Scientist: The target is RNA 2',3'-cyclic phosphodiesterase from Aquifex aeolicus: MKVVRAFVGFFTSKSINEVAERIKKEVDLKIMGKWVEPQNVHMTLQFLGDITEAQAIEVIKNLQEISKKNIPFRIKYKGLGVFPDVKRPRVLWIGVSEGANKLTNLAKEVARLNAKKGIIPKNSKNFVPHVTICRIKSYDRKTLNELLRKYRTVEFGEDEVNKIALISSTLTSVGPIYTVVEEFYLGG

The starting nanobody, numbered sequentially rather than by an antibody scheme, is: QLQLVESGGGLVQAGGSLRLSCTASGSVGSMGWFRQGPGKEREFVAYISANAFVTYYADSVKGRFTISRDNAKNTLYLQMNSLKSEDTAVYYCAAKGFGGSGYDVWGKGTRVTVSS

A model of the two together, with the target as the first chain:
């Protein structure tokens, strides 16, 4: 029985992908870790972990249904933040202002339909709209605090959320490779 | 404009095998095969996801037909084994759909005739 590591989500526009590279350059090794490559920058609506082909078919059916019930919407990217908190920063991310509620509702619907098919990822957390740009290994506290303060209210750009996809990931020696398994345009 | 071109059709005896190909002029997502027999409506045959992880077949061809793809060549395949006279049809390649519906792009078809 073959499996793939997968999530439901979408890739971000080029304008946001360039923000990640700009921040990496600005901090100049004072924040170190696994910085997300431009082609890998994405929004996750639901992590699925390892799924079988049979499970993937059910997720794809659910995404097709969801896509017909939803229309495209705008989101605005604003601010930098960390998970789990500023005392123990492990993930640096770009936040969402406009459209955050619509993203949350979309993520809840994805999870609800997948749960009806018995697809309930272990250790799932409450959804918080974000775009990960670095998985932090070490950092200079002054640099991080100044970065978060500087960008707290900065608007980085926007996207139109017009499709959702099932995306598989394969970890290689040089990092993850993401591949679209199937995608659907909203309103269609 | 994305174009799909089927090839590999022809005349084959019942019980025989045939391999169809479909070459896309550019990058495509998911793909499928459809067929239309004499006097019949077009029907779904097989589906393959963009990364080939998921395949899905019509009941009438399960176990006999195998869909595959070579993304480096932008080419879709249909290996047809244990052919029956009822498999006689024009076979169409389609892209950017799922299962039996929602396909945006279609080829012109290749004819398969299965003789007894």
């Amino acid at each position: 029985m073959k499996v793939v590591r997968a999530f439901v989500g979408f890739f971000t526009s080029k304008s946001i992908n360039e923000v990640a590279e700009r921040i990496k350059k600005e901090v100049d090794l004072k924040i170190m870790g696994k910085w997300v490559e431009p082609q890998n920058v994405h929004m996750t609506l639901q992590f699925l972990g390892d799924i079988t082909e049979a499970q993937a078919i059910e997720v794809i059916k659910n995404l097709q249904e969801i896509s017909k019930k939803n229309i495209p919407f705008r989101i605005k990217y604003k601010g930098l933040g960390v998970f789990p908190d500023v005392k123990r920063p492990r993930v640096l991310w770009i936040g969402v202002s406009e459209g955050a509620n619509k993203l949350t509702n979309l993520a809840k619907e994805v999870a609800r339909l997948n749960a009806k098919k018995g697809i309930i990822p272990k250790n799932s957390k409450n959804f918080v709209p974000h775009v990960t740009i670095c998985r932090i290994k070490s950092y200079d506290r002054k640099t991080l605090n100044e970065l978060l303060r500087k960008y707290r209210t900065v608007e980085f750009g926007e996207d139109e959320v017009n499709k959702i996809a099932l995306i598989s990931s394969t970890l290689t020696s040089v990092g993850p490779i993401y591949t679209v398994v199937e995608e659907f345009y909203l309103g269609g | 404009q994305l174009q799909l071109v089927e090839s590999g059709g022809g005349l084959v005896q019942a019980g025989g095998s045939l391999r169809l190909s479909c070459t896309a002029s550019g990058s495509v997502g998911s793909m499928g095969w459809f067929r239309q027999g004499p006097g019949k409506e077009r029907e779904f045959v097989a589906y393959i996801s963009a990364n080939a992880f998921v395949t899905y077949y019509a009941d009438s061809v399960k176990g006999r037909f195998t869909i595959s793809r070579d993304n480096a060549k932008n080419t879709l395949y249909l290996q047809m084994n244990s052919l029956k006279s009822e498999d006689t049809a024009v076979y169409y390649c389609a892209a950017k759909g799922f299962g039996g519906s929602g396909y945006d792009v279609w080829g012109k078809g290749t004819r398969v005739t299965v003789s007894s």

Colleague: All structures and effects here are model predictions, untested by experiment.

Scientist: Should the binder mutation G100S go into the affinity-maturation round?

Colleague: Yes; it is predicted to boost binding and becomes the reference. Gly100 has no stable contact, and Ser100 only grazes target Tyr185. Elsewhere, binder Lys96 gains a salt bridge to target Glu182 and a hydrogen bond to the Glu183 backbone, while binder Phe98 leaves target Ile60 and Lys61. The benefit may therefore be indirect.

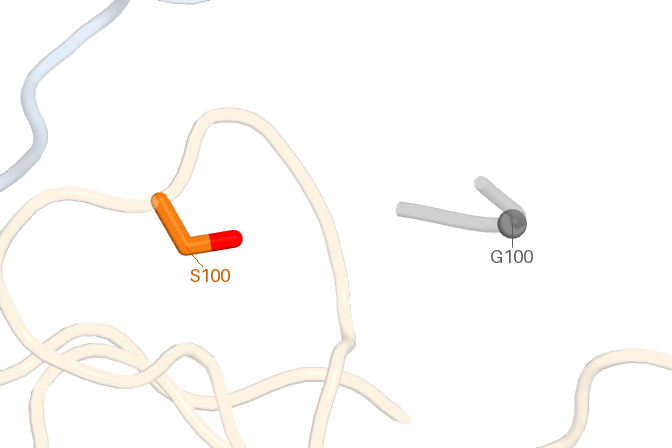
G100S, with the old residue gray and the new orange; target residues, otherwise blue, are too distant to appear. Each close-up shows one of several predicted models, with close polar atoms joined by dashes; the text counts only contacts that most of the models share.

Scientist: Where does the A50R mutant stand relative to the reference?

Colleague: Far behind in predicted binding. Binder Ala50 hydrogen-bonds to target Val181, backbone to backbone, whereas the mutant cannot be placed reliably. A long, charged side chain may be hard to accommodate against this strand.

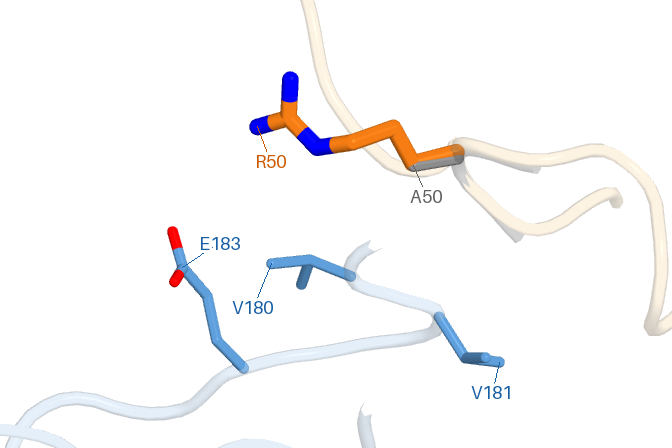
A50R beside target Val180, Val181 and Glu183.

Scientist: F53Y: good idea or bad idea for binding?

Colleague: Bad idea; modelled binding drops. Binder Phe53 lies against target residues including Val3, Val4 and Ala56, but Tyr53 makes no lasting contact. The binder shifts and loses its backbone bond to target Val181. Perhaps that largely nonpolar patch suits the added hydroxyl poorly.

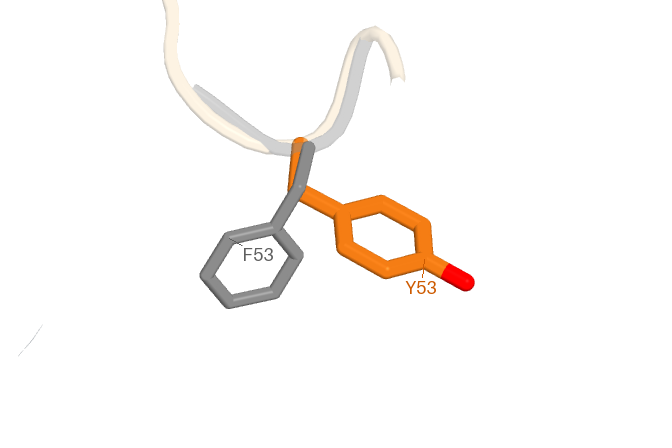
F53Y, with the old binder overlaid on the new pose.

Scientist: Following K96R, how does the binder compare with the reference?

Colleague: It is expected to bind comparably, so lysine stays. Arg96 gives up the links to target Glu182 and Glu183, but binder Phe98 returns to target Ile60 and Lys61, which may compensate.

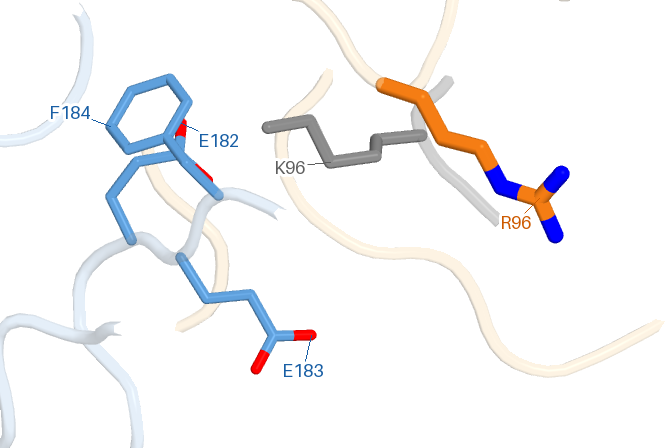
K96R near target Glu182, Glu183 and Phe184.

Scientist: Should S101N be carried forward?

Colleague: Yes; predicted binding improves greatly, making this the reference. Like serine, binder Asn101 hydrogen-bonds to the backbone of target Tyr185, but it also rests against Phe184 and Tyr185. Binder Asn51 gains a backbone bond to target Val180 too. The amide seems long enough to add packing while preserving the polar contact.

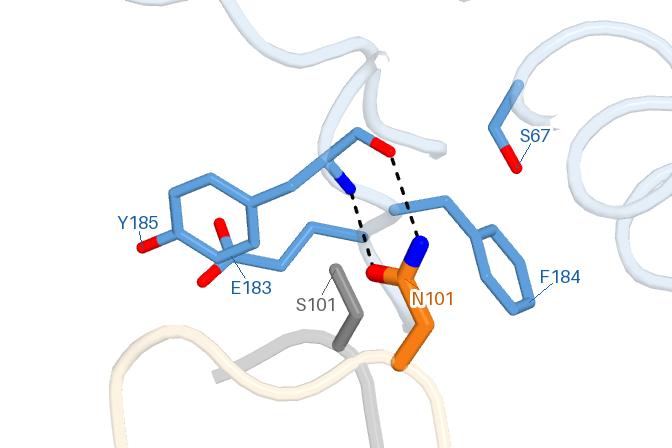
S101N with target Ser67, Glu183, Phe184 and Tyr185.

Scientist: With Asn101 in place, where does K96R stand?

Colleague: Behind the reference, by prediction. This time Arg96 keeps the salt bridge to target Glu182 and touches Phe184, but lacks lysine's bond to the Glu183 backbone. Retaining the charge apparently does not replace everything lysine does.

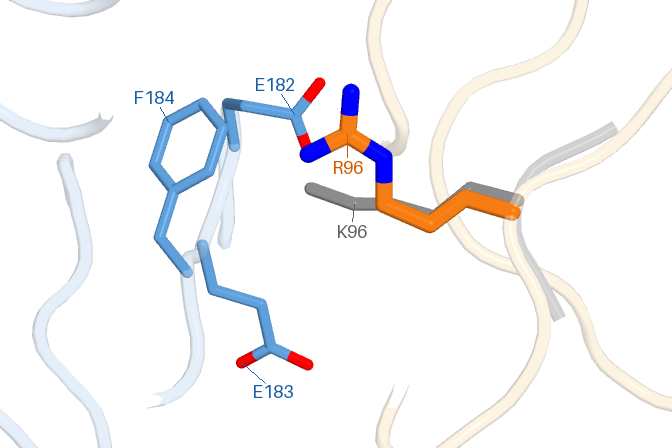
K96R beside target Glu182, Glu183 and Phe184.

Scientist: Is T55R a good or bad idea?

Colleague: Neither, really; computed binding holds steady, and threonine stays. Both residues bond to target Glu53 through their backbone. Arginine loses threonine's side-chain hydrogen bond and forms no salt bridge in return, despite the complementary charge.

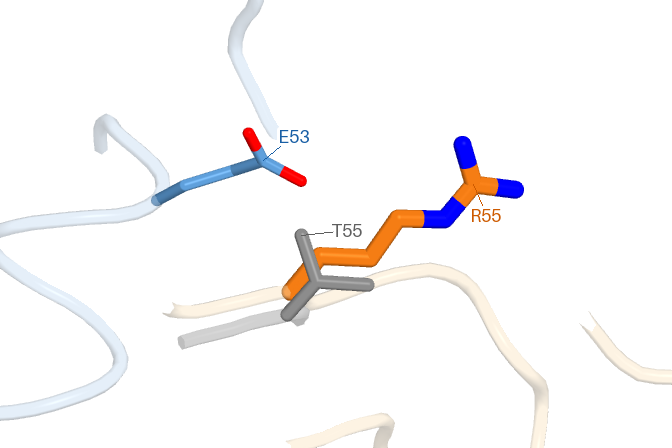
T55R next to target Glu53.

Scientist: How does the binder compare after A50F?

Colleague: Predicted binding is similar, so alanine remains. Phe50 keeps the backbone bond to target Val181 and adds packing against Thr179, while binder Asn51 loses hydrogen bonds to target Thr179 and Val180. Since a ring is tolerated, bulk alone is unlikely to explain the arginine result here.

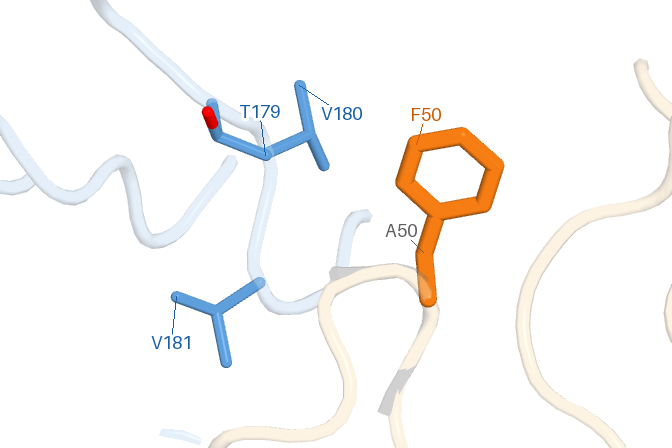
A50F alongside target Thr179, Val180 and Val181.

Scientist: Does V54N belong in the maturation round?

Colleague: No; it is predicted to undermine binding severely. Binder Val54 sits against target Ile57, Ile60 and Val181, and with asparagine no dependable binding arrangement emerges. Burying an amide among those hydrocarbon side chains probably costs hydrogen bonds to water without replacing them.

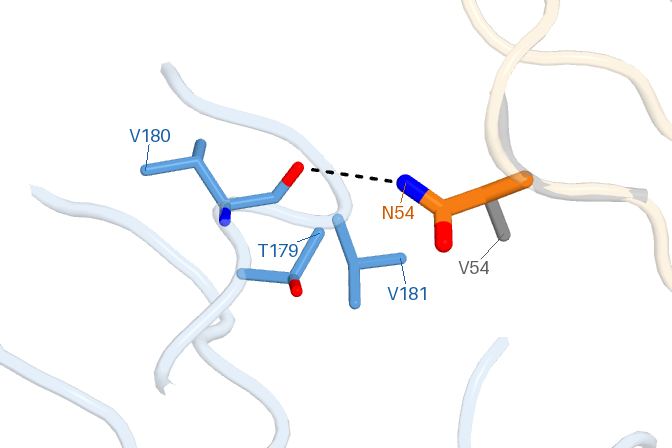
V54N overlaid in the new pose, with target Thr179, Val180 and Val181.

Scientist: Where does N101Q fall relative to the reference?

Colleague: Far behind in modelled binding. Gln101 still contacts target Tyr185 and even bonds to the Leu186 backbone, but loses asparagine's packing against Phe184. Binder Asn51 also releases target Val180. The extra methylene may disturb the fit along the strand.

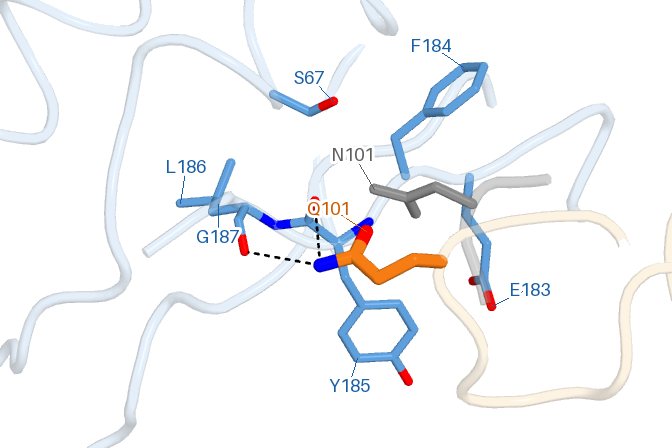
N101Q near target Phe184, Tyr185 and Leu186.

Scientist: S49L: good idea or bad?

Colleague: Bad; expected binding falls sharply. Binder Ser49 fits against target Val181, while the leucine mutant has no trustworthy placement. There may be room for only a small side chain.

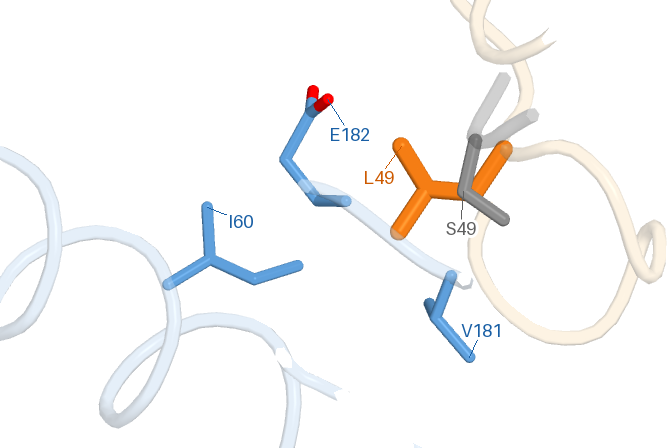
S49L with target Ile60, Val181 and Glu182.

Scientist: Following N51W, how does binding compare?

Colleague: It is predicted to be worse. Binder Asn51 hydrogen-bonds to target Ser168, Thr179 and the Val180 backbone. Tryptophan lies against Thr179 and Val180 without those bonds, and binder Ala50 loses its backbone bond to target Val181. More surface seems a poor substitute for this polar network.

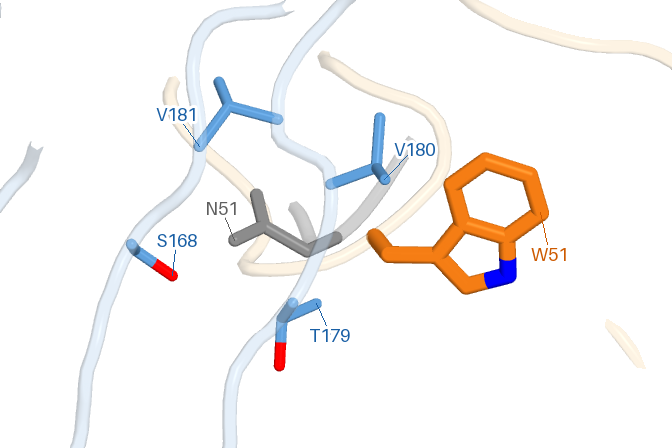
N51W beside target Ser168, Thr179, Val180 and Val181.

Scientist: Should N101W go forward?

Colleague: No; computed binding is much weaker. Asparagine's fit against target Phe184 and Tyr185 gives way to an uncertain pose. Aromatic neighbours do not guarantee a home for another ring, and the indole may simply be too large.

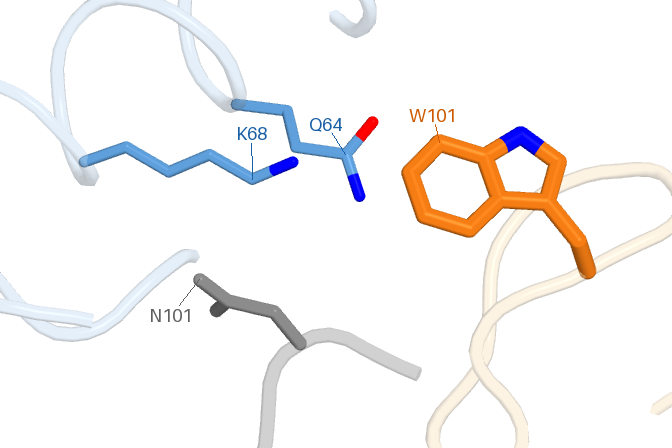
N101W overlaid in the new pose, with target Gln64 and Lys68.

Scientist: Where does the V54L mutant stand?

Colleague: Level with the reference in predicted binding, so valine stays. Leu54 keeps target Ile57 and Val181, exchanging Ile60 for Glu53 and Ala56. Leucine is close to asparagine in size, which suggests that nonpolar character is what matters here.

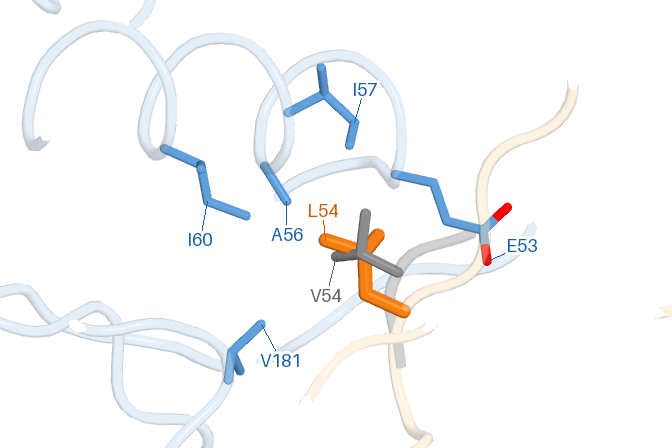
V54L among target Glu53, Ala56, Ile57, Ile60 and Val181.

Scientist: And G99F, good or bad for binding?

Colleague: Bad; predicted affinity drops. Gly99 only brushes target Tyr185, and Phe99 settles against it, but binder Asn51 loses its backbone bond and packing with target Val180. The local gain may come at the expense of the wider fit.

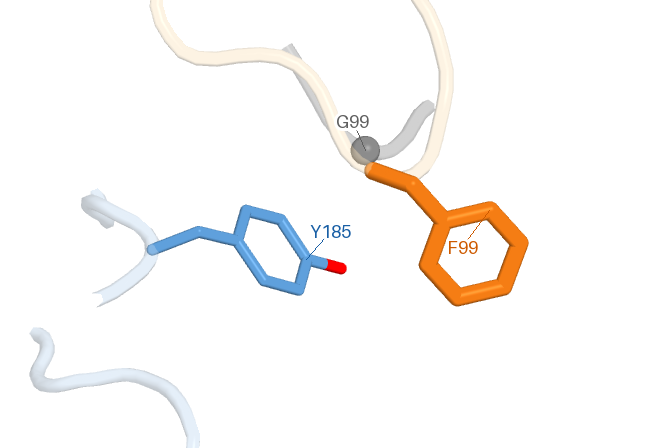
G99F next to target Tyr185.

Scientist: After G97R, how does the binder compare with the reference?

Colleague: It is predicted to bind better and becomes the reference. Neither Gly97 nor Arg97 holds a persistent target contact. Binder Tyr47 gains packing with target Ile57, while binder Phe53 trades packing against target Lys2, Val3 and Glu53 for Ser168. These shifts do not clearly explain the improvement.

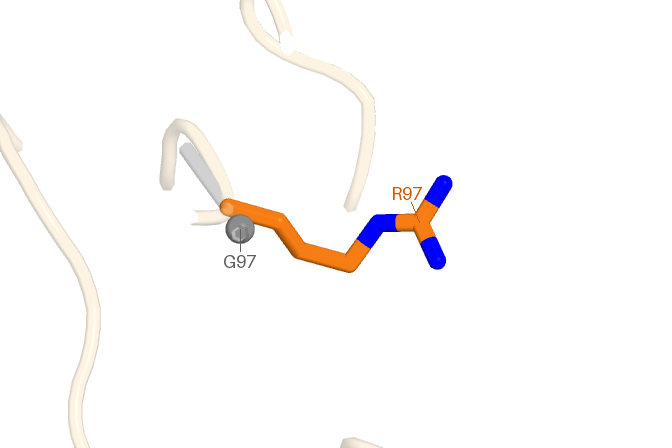
G97R, with no target residue near enough to show.

Scientist: Should K96N join the maturation round?

Colleague: No; it is expected to weaken binding greatly. Asn96 loses both the salt bridge to target Glu182 and the bond to the Glu183 backbone. Shorter and neutral, it probably lacks the reach and charge this site favors.

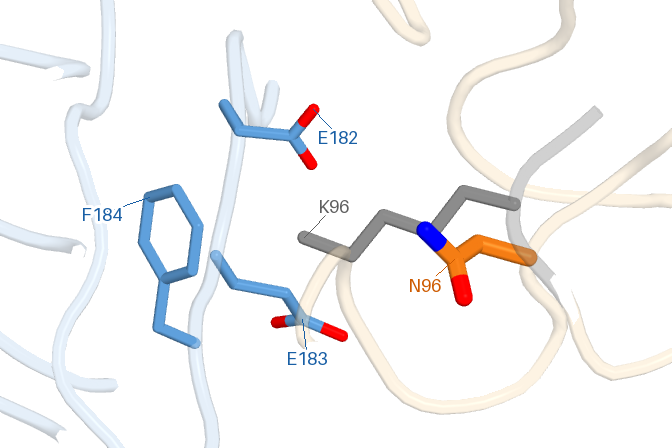
K96N near target Glu182, Glu183 and Phe184.

Scientist: Where does A52E stand against the reference?

Colleague: Level in predicted binding, so it is not kept. Alanine and glutamate both merely skim target Lys2, and the new charge forms no salt bridge with it.

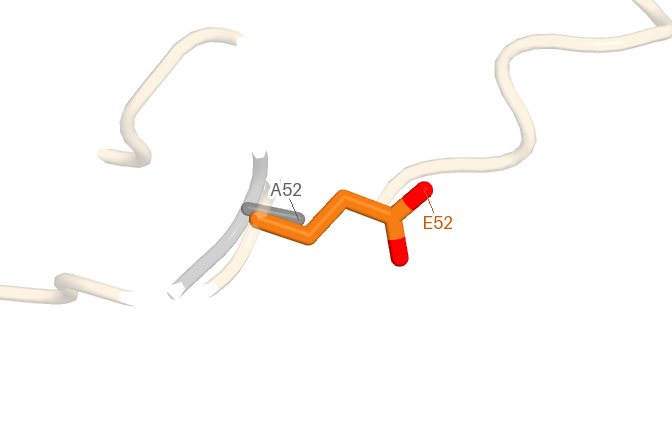
A52E, with no target residue close enough to draw.

Scientist: Which design is best overall?

Colleague: The one carrying G97R, G100S and S101N, with a confidently modelled interface and far better predicted binding than the start: QLQLVESGGGLVQAGGSLRLSCTASGSVGSMGWFRQGPGKEREFVAYISANAFVTYYADSVKGRFTISRDNAKNTLYLQMNSLKSEDTAVYYCAAKRFGSNGYDVWGKGTRVTVSS

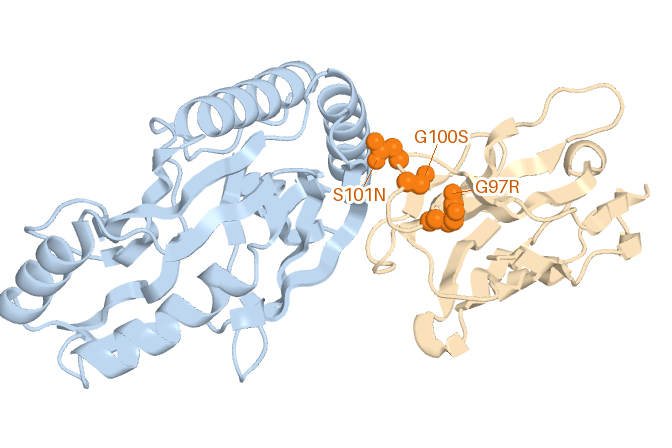
The final complex, with the target pale blue, the binder pale orange and the mutated side chains as orange spheres.

Scientist: What does this target want from a binder?

Colleague: The predictions favor a close fit along the target strand from Thr179 to Tyr185. At one end, binder position 50 supplies a backbone bond, with alanine or phenylalanine, and Asn51 supplies a hydrogen-bonding amide. In the middle, target Glu182 takes hydrogen bonds from binder Ser30 and Tyr47 and a salt bridge from Lys96. At the other end, binder Asn101 combines packing with a bond to the target backbone.

Against the target helix around Ile57, they favor valine or leucine at binder position 54, with neighbouring Thr55 bonding to target Glu53. They also favor keeping the binder's small Ser49 and nonpolar Phe53, along with Arg97 and Ser100, whose benefits seem indirect.

In the binder, the predictions argue against leucine at 49, arginine at 50, tryptophan at 51, tyrosine at 53, asparagine at 54, phenylalanine at 99, the larger glutamine or tryptophan at 101, and replacing Lys96, especially with a short neutral residue.